The target was a recombinase family protein from Amycolatopsis magusensis, and the sequence used may represent a single domain of it. Its site was a surface of helices and adjoining loops, approached by a nanobody (VHH). No experimental measurements were involved: all structures and effects on binding were computational predictions.

Target sequence: MQSPPCKQAFGYLQVKADSPDEVVQQTEHALREFAADHDLQLTDLFFDDGTGSRQAFDAMVIELQQQRTTHVLVPSMRHFARNPLLQNMMLDRLRHAADAQVLELFDEETS

Starting nanobody: DVQLVESGGGLVQPGGSLRLSCAASESISSIYLLAWYRQGPGEQRELVAVIDKDDNALYADSVKGRFTISRDNAKNMVYLLMSNLRPEDTAVYYCNREEIPPWGQGTQVTVSS

Predicted structure:
Amino acid sequence: MQSPPCKQAFGYLQVKADSPDEVVQQTEHALREFAADHDLQLTDLFFDDGTGSRQAFDAMVIELQQQRTTHVLVPSMRHFARNPLLQNMMLDRLRHAADAQVLELFDEETS
Amino acid sequence: DVQLVESGGGLVQPGGSLRLSCAASESISSIYLLAWYRQGPGEQRELVAVIDKDDNALYADSVKGRFTISRDNAKNMVYLLMSNLRPEDTAVYYCNREEIPPWGQGTQVTVSS
């Protein structure tokens, strides 16, 4: 018997050219485990190369709209940007363009 | 790879205005975010304004209503129009694409009576 479908989620990671493959793989594994724990299926990953082009972010916004996916997973907001104002701008873009929310794996401010 | 050169700084009185310019060595049309930062004496560099490819802009609370960021992709220019300047706006101002080195030399803005 097929399981009921989970809601889809996308993952967004900053991976620079010199990032260790093992760390990237561990992070991808952690995202999949987090998705499963929240009744989400991680269906696509988008990799930002750290150059400032944001081509991966723009592509993710388009794909969120096309697939009507409303969940994005990141290890932390630093994978979007280091500066909180830039983080907020990107969050606002996700909400307004795709009605999407962001979940952090390492959100230490839950208490 | 993309060089960003700041200009337009100077000495102004409180309440005055300046327009800063940022010239890019290559096309900026594909660069999603462009931003102005500033670093005052003894302070860390802080983001002042950011603009995306669709001309949506955000501002630090300290400059909202007084500063306007804009971009002209045809001229490969980013601008910061600063009005109603205050002494606390004194800083070296930098143009960058999201805090990615290398930083330019910046342009000094000094607001003093």
């Amino acid at each position: 018997m097929q399981s009921p479908p989970c809601k889809q989620a996308f993952g967004y990671l900053q991976v620079k050219a010199d990032s260790p493959d093992e760390v990237v793989q561990q992070t991808e594994h952690a995202l999949r485990e987090f998705a499963a724990d929240h009744d989400l299926q991680l269906t696509d990953l988008f990799f930002d190369d750290g150059t400032g082009s944001r081509q991966a972010f723009d592509a993710m916004v388009i794909e969120l709209q096309q697939q009507r996916t409303t969940h994005v997973l990141v290890p932390s907001m630093r994978h979007f940007a280091r500066n909180p104002l830039l983080q907020n701008m990107m969050l606002d873009r996700l909400r307004h363009a795709a009605d999407a929310q962001v979940l952090e794996l390492f959100d230490e401010e839950t208490s | 790879d993309v060089q960003l050169v700041e200009s337009g700084g100077g000495l102004v009185q409180p309440g005055g205005s300046l327009r800063l310019s940022c010239a890019a060595s290559e096309s900026i049309s594909s660069i999603y975010l462009l931003a102005w930062y500033r670093q005052g004496p003894g302070e860390q560099r802080e983001l002042v304004a950011v603009i995306d490819k669709d001309d949506n802009a955000l501002y630090a609370d300290s400059v909202k209503g007084r500063f306007t960021i804009s971009r002209d992709n045809a001229k490969n220019m980013v601008y910061l129009l600063m009005s109603n300047l205050r002494p606390e706006d004194t800083a070296v101002y930098y143009c960058n694409r999201e805090e990615i080195p290398p930083w330019g030399q910046g342009t000094q803005v000094t607001v003093s009576s």

Numbering ran sequentially along each chain, without an antibody scheme. The target's helices presented nonpolar Phe57, Leu85, Leu86, Met89 and Met90 alongside charged Asp58 and Arg93, while its loops supplied Thr51, Gly52, Ser53, Arg54 and Asn83. Each round changed the running best, initially the starting nanobody, and changes were kept only if the variant ranked higher.

In round 1, Glu99Ala in CDR3 was disfavored by the calculation. Glu99 had hydrogen-bonded to the target's Asn83, which a methyl side chain cannot do. The variant could not be placed reliably on the target, suggesting that this polar contact helped position the starting design.

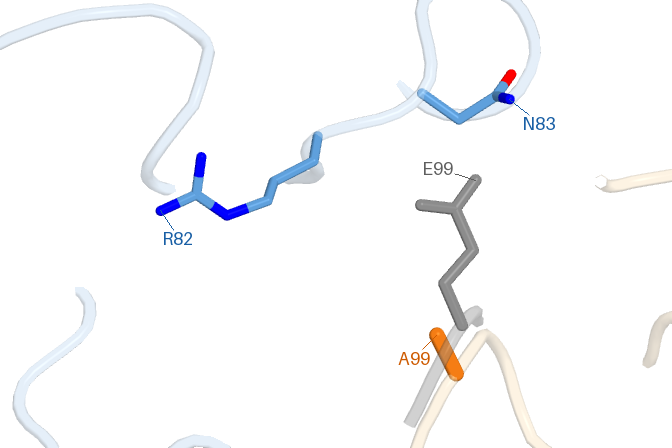
Glu99Ala is shown near Arg82 and Asn83, with the old side chain in gray, the new one in orange and target residues in blue. In every panel, a dashed line is a polar contact in that particular model; the text goes by what most predictions agree on, which may be fewer bonds.

Round 2 paired Ser30Gly in CDR1 with Asp52Leu in CDR2, and the variant ranked lower. Ser30 had only grazed the target's Ser53, and Asp52 had rested against its Met89. Although leucine might seem a natural partner for methionine, no dependable binding arrangement emerged, and the two effects could not be separated.

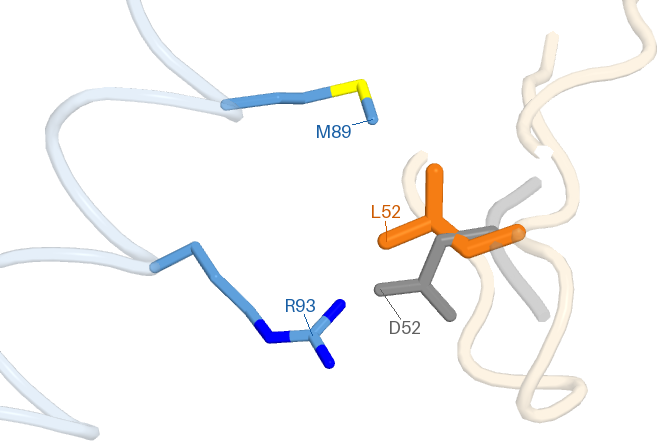
Asp52Leu is shown with target Met89 and Arg93.

With Ser30Asn and Leu33Phe, both in CDR1, the modelled interaction became much stronger in round 3. Leu33 had packed only against the target's Met89, whereas Phe33 also reached Arg54, Leu86 and Met90. Asn30 remained peripheral, brushing target Gly52 and Ser53. The broad aromatic ring probably covered the nonpolar patch more fully, although neither change was tested alone. The gain came despite the loss of a salt bridge from binder Asp54 to target Arg93 and of some packing by binder Tyr32 and Leu47. This variant became the running best.

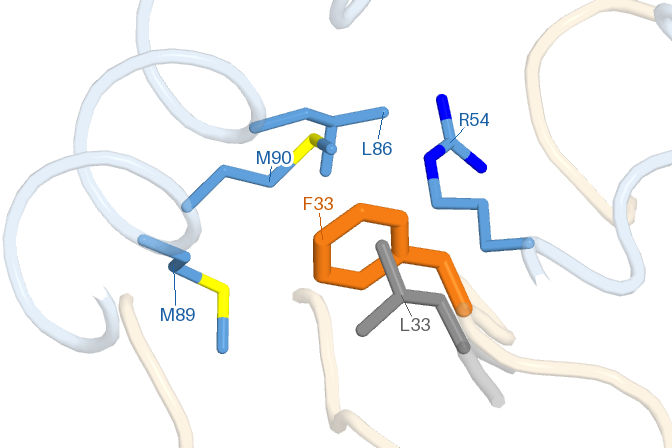
Leu33Phe is shown among target Arg54, Leu86, Met89 and Met90.

Round 4 introduced Tyr32Asp in CDR1 and Glu99Lys in CDR3, which underperformed badly in silico. Tyr32 had packed against target Arg54 and Phe57 and hydrogen-bonded to Arg93, with its backbone bonded to that of Gly52. Glu99 had bonded to target Asn83. The variant's placement was uncertain, and either replacing the ring with a small acid or reversing the charge at position 99 could have been responsible.

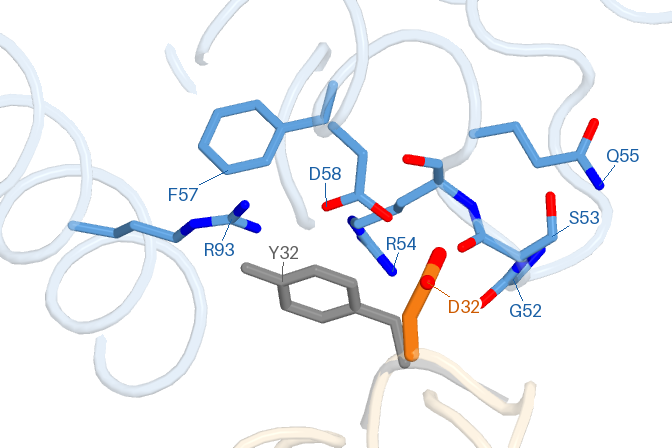
Tyr32Asp, with the variant laid onto the earlier design's pose, is shown near target Gly52, Arg54, Phe57 and Arg93.

The round 5 combination of Tyr32Phe with the CDR2 changes Asp54Tyr and Asn56Ser was superior by the score. Phe32 gave up the hydrogen bond to target Arg93 but kept the packing on Arg54 and Phe57, so the hydroxyl appeared dispensable. Asp54 had been left without a stable partner, whereas Tyr54 hydrogen-bonded to target Asp58 and lay against Arg93, a plausible source of the gain. Position 56 stayed at the fringe of target Met89. All three changes were carried forward.

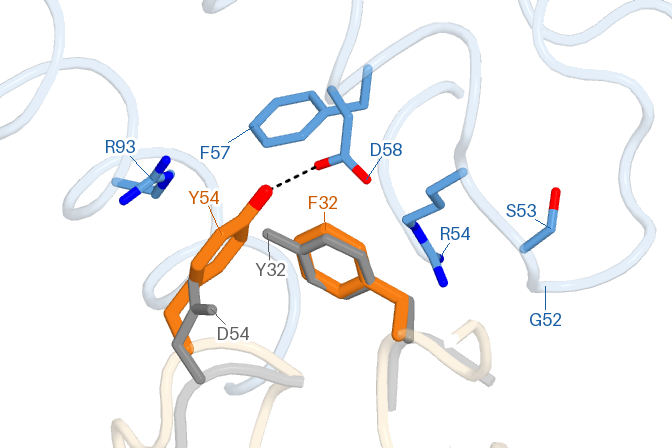
Tyr32Phe and Asp54Tyr are shown with target Arg54, Phe57, Asp58 and Arg93.

Lys53Ser, the sole change of round 6, was favored by the calculation. In CDR2 of the running best, Lys53 had formed a salt bridge with target Asp58, which serine scarcely reached. The contacts therefore did not explain the improvement, though immobilizing and desolvating a flexible lysine can cost more than a surface salt bridge returns. Ser53 was kept.

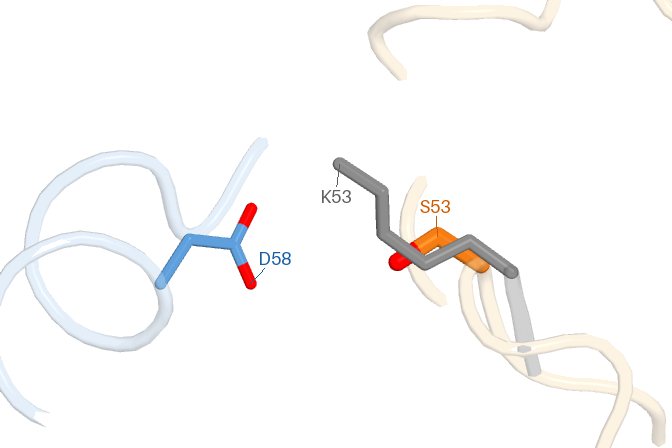
Lys53Ser is shown beside target Asp58.

In round 7, Tyr54Gln weakened the modelled interaction. Glutamine still packed against target Arg93 but lost the hydrogen bond to Asp58. This isolated change suggested that tyrosine's rigid ring and distal hydroxyl were well suited to engaging both residues.

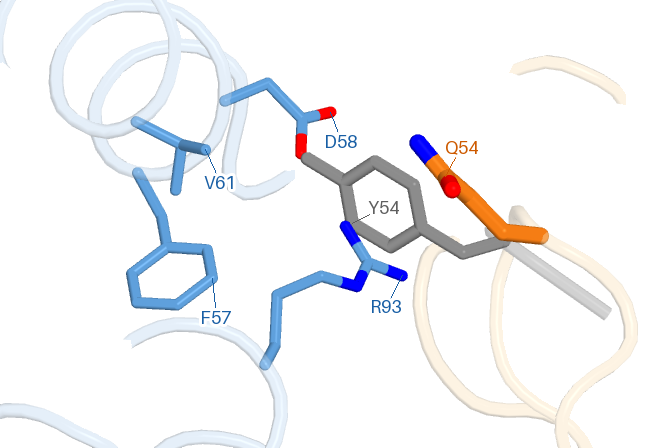
Tyr54Gln is shown with target Phe57, Asp58, Val61 and Arg93.

Round 8 combined Asn30Trp, Leu58Asn in CDR2 and Arg97Leu in CDR3, and ranked about level with the running best. Trp30 packed on target Ser53, Asn58 preserved the leucine's contact with Met89, and binder Phe32 gained contact with target Asp58. Leu97 could not reproduce the arginine's hydrogen bond to the backbone of target Thr51. Either these positions were tolerant or gains offset losses, and the changes were not retained.

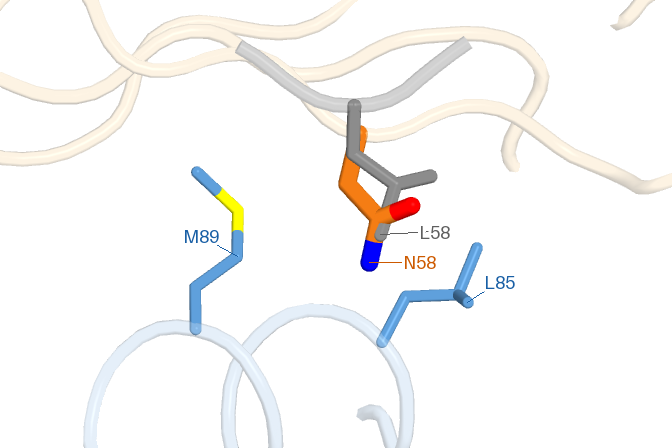
Leu58Asn is shown near target Leu85 and Met89.

Leu58Trp, Arg97Gln and Glu98Trp together were inferior by the score in round 9. Position 58 shifted from target Met89 to Leu85, and Gln97 lost the bond to Thr51. In CDR3, Trp98 packed on target Asn83 and Leu86 but could not replace the glutamate's salt bridge to Arg54. Binder Phe33 also lost Arg54, and Val50 lost Leu86. New contacts from binder Asn30 and Phe32 apparently did not compensate.

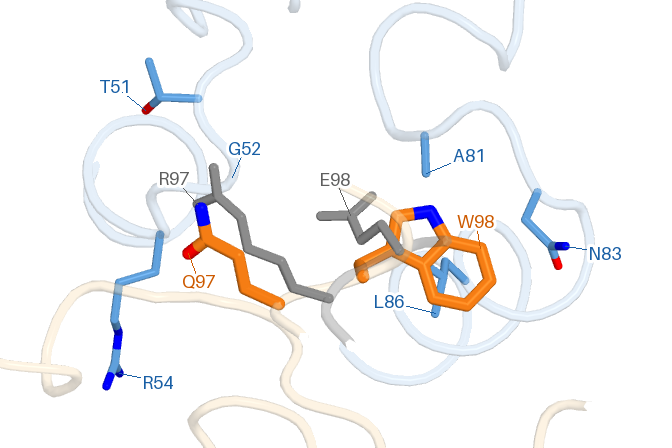
Glu98Trp and Arg97Gln are shown with target Thr51, Arg54, Asn83 and Leu86.

For round 10, Asn30Ser, Phe32Leu and Asp52His gave a far lower ranking. The local contacts looked benign: Leu32 kept the ring's partners and added target Met90, His52 stayed on Met89, and binder Ser29 and Ser30 made backbone hydrogen bonds to target Arg54. However, that arginine lost both the packing of Phe33 and the salt bridge from Glu98, which may have mattered more.

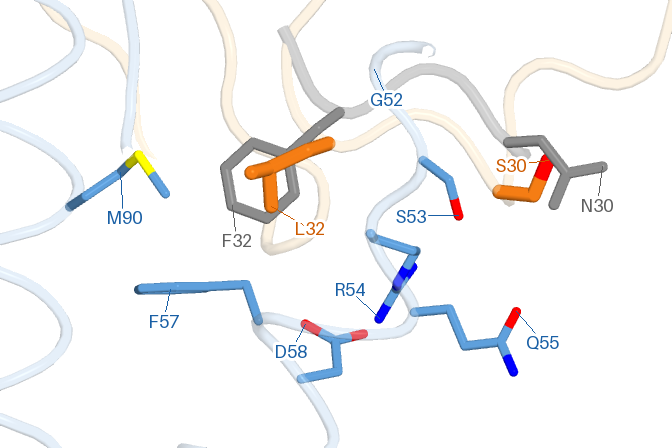
Phe32Leu and Asn30Ser are shown near target Gly52, Arg54, Phe57 and Met90.

Round 11 tested Phe32Glu with Val50Phe in CDR2, a pair the calculation strongly disfavored. Phe32 had lain against target Arg54 and Phe57, and Val50 against Leu86 and Met89. No trustworthy model of the complex was obtained. A charge next to the target's aromatic ring, or excess bulk in the valine's place, could have disrupted the fit.

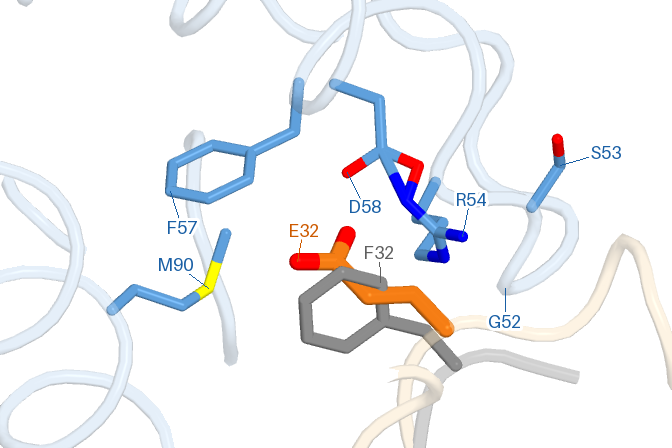
Phe32Glu is shown with target Arg54, Phe57, Asp58 and Met90.

Ser53Tyr, Tyr54Lys and Glu98Asp made the modelled interaction much weaker in round 12. Tyr53 took over hydrogen bonding to target Asp58, while Asp98 preserved the Arg54 salt bridge and added contacts with Ala81 and the Arg82 backbone. Lys54, however, put a positive charge close to target Arg93, where the tyrosine had packed. Repulsion was the likeliest explanation, though it was not isolated.

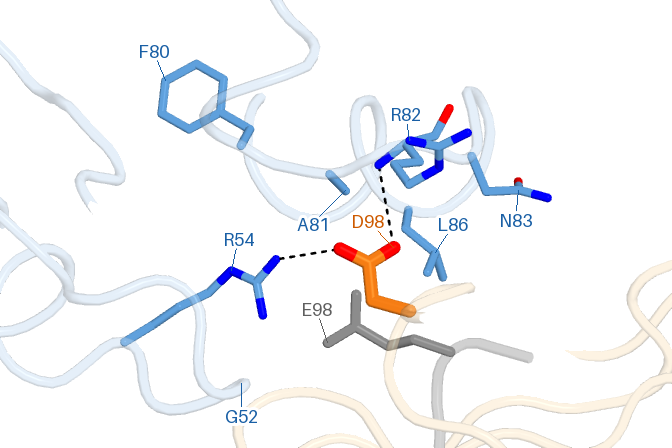
Glu98Asp is shown among target Arg54, Ala81, Arg82 and Leu86.

In round 13, Phe33Asn with Leu58Phe ranked far lower. Phe33 had spanned target Arg54, Leu86, Met89 and Met90, and Leu58 had touched Met89. The variant's position on the target was unresolved. A small polar amide would be expected to cover that patch poorly, although the larger residue at 58 may also have contributed.

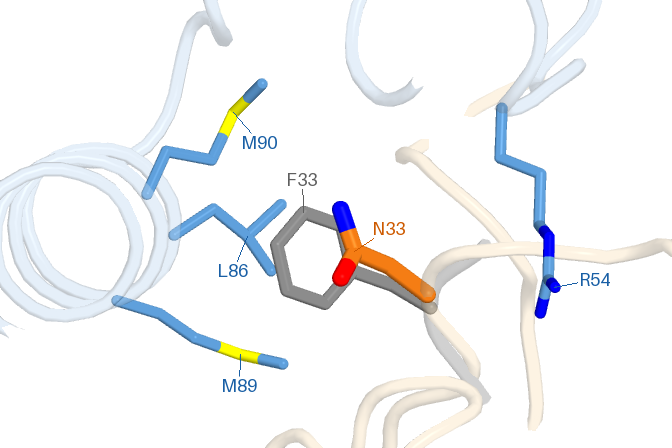
Phe33Asn is shown with target Arg54, Leu86, Met89 and Met90.

Round 14 restored two starting residues through Phe32Tyr and Phe33Leu, and the variant underperformed in silico by a wide margin. Tyr32 kept the existing contacts and added target Met90. Leu33 held the nonpolar patch but did not reach target Arg54. Extra packing by binder Leu47 and Val50 did not rescue the design, consistent with a preference for phenylalanine at 33.

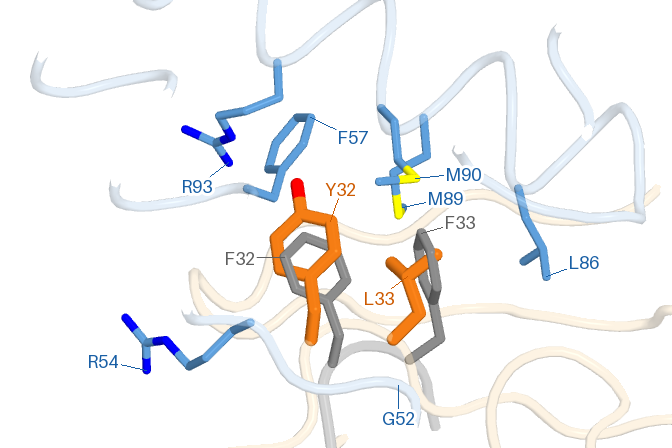
Phe32Tyr and Phe33Leu are shown with target Arg54, Phe57, Leu86, Met89 and Met90.

The changes in round 15 were Phe32Leu, Asp52Tyr and Tyr54Met, and the result was markedly inferior by the score. Tyr52 left target Met89 for Arg93, while Met54 kept neither of the tyrosine's partners. As in round 10, Leu32 reached target Met90 and the CDR1 backbone bonded to Arg54, but that arginine lost Phe33 and Glu98. The recurrence suggested that leucine at 32 reseated the loop unfavorably.

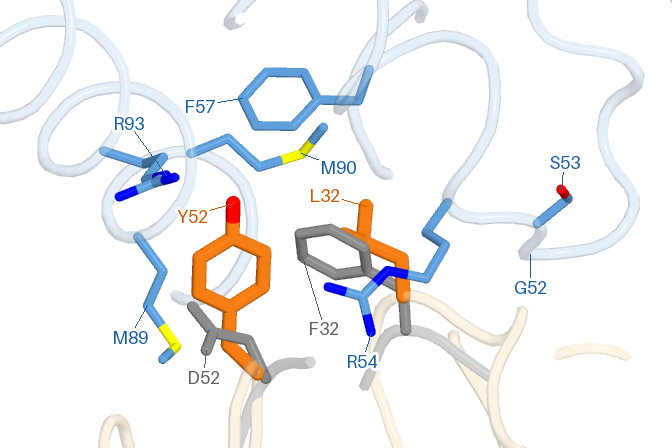
Phe32Leu and Asp52Tyr are shown near target Arg54, Phe57, Met89 and Arg93.

Phe33Tyr alone, in round 16, was heavily disfavored by the calculation. The ring still packed on target Leu86, Met89 and Met90 but no longer on Arg54. Binder Phe32 lost target Phe57, and Tyr54 lost its bond to Asp58, while Leu47 and Glu99 gained contacts with Asn83. The added hydroxyl probably fitted poorly in this nonpolar setting and displaced neighboring contacts.

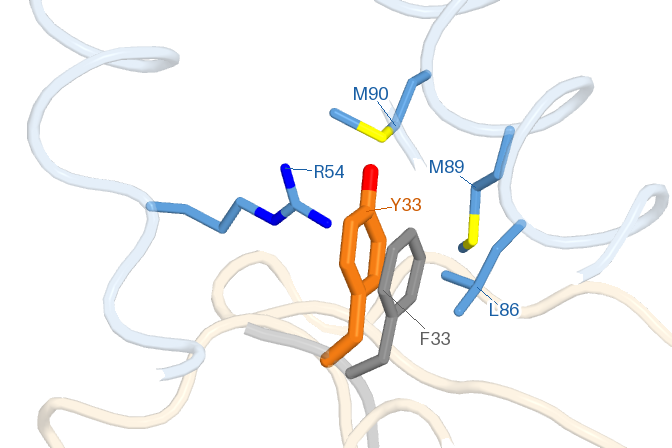
Phe33Tyr is shown among target Arg54, Leu86, Met89 and Met90.

Round 17 brought together Ile31Leu in CDR1, Asp52Val and Glu99Ala, which ranked much lower. Ile31 and Glu99 had only skimmed target Gly52 and Asn83, respectively, and Asp52 had packed on Met89. The variant could not be positioned with confidence, and these modest contacts did not explain so large a decline.

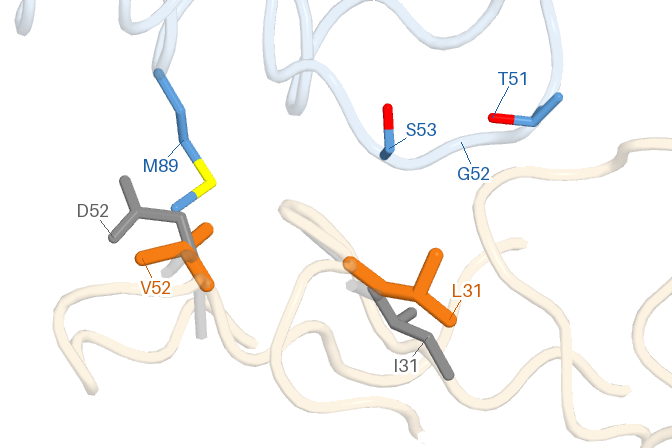
Asp52Val and Ile31Leu are shown near target Thr51, Gly52, Ser53 and Met89.

The overall best was the round 6 design, carrying Ser30Asn, Tyr32Phe, Leu33Phe, Lys53Ser, Asp54Tyr and Asn56Ser. It ranked far above the starting nanobody, and its interface was predicted with confidence.

Final nanobody: DVQLVESGGGLVQPGGSLRLSCAASESISNIFFLAWYRQGPGEQRELVAVIDSYDSALYADSVKGRFTISRDNAKNMVYLLMSNLRPEDTAVYYCNREEIPPWGQGTQVTVSS

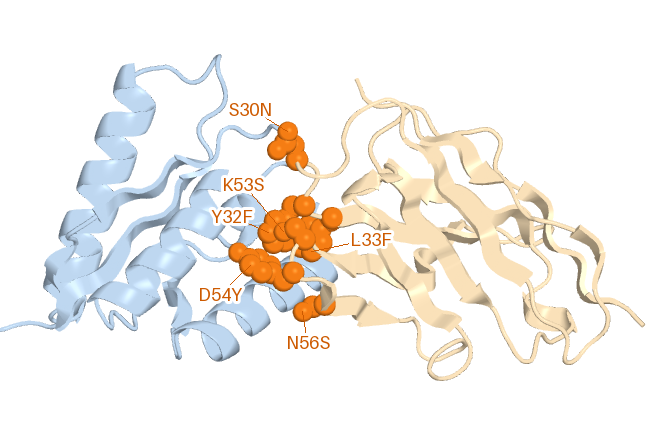
The whole final complex is shown with the target in pale blue, the binder in pale orange and side chains that differ from the start as orange spheres.

The predictions favored a binder centered on adjacent phenylalanines in CDR1: Phe32 against target Arg54 and Phe57, and Phe33 across Arg54, Leu86, Met89 and Met90. Around them, they favored tyrosine at binder position 54 to link target Asp58 and Arg93, an acid at 98 to pair with target Arg54, and serine over lysine at 53. Binder Val50, Asp52 and Leu58 completed the packing around target Met89, and Arg97 bonded to the Thr51 backbone, although positions 30, 58 and 97 tolerated one joint replacement.

The calculations argued against a hydroxyl on the ring at 33, glutamine at 54 and, at least in the starting design, alanine at 99. With less certainty, because the changes came in groups, they also disfavored smaller residues at 33, leucine or an acid at 32, a positive charge facing target Arg93, and replacement of Asp52. Variants that loosened the hold of Phe33 and Glu98 on target Arg54 consistently ranked lower, even when they gained contacts elsewhere.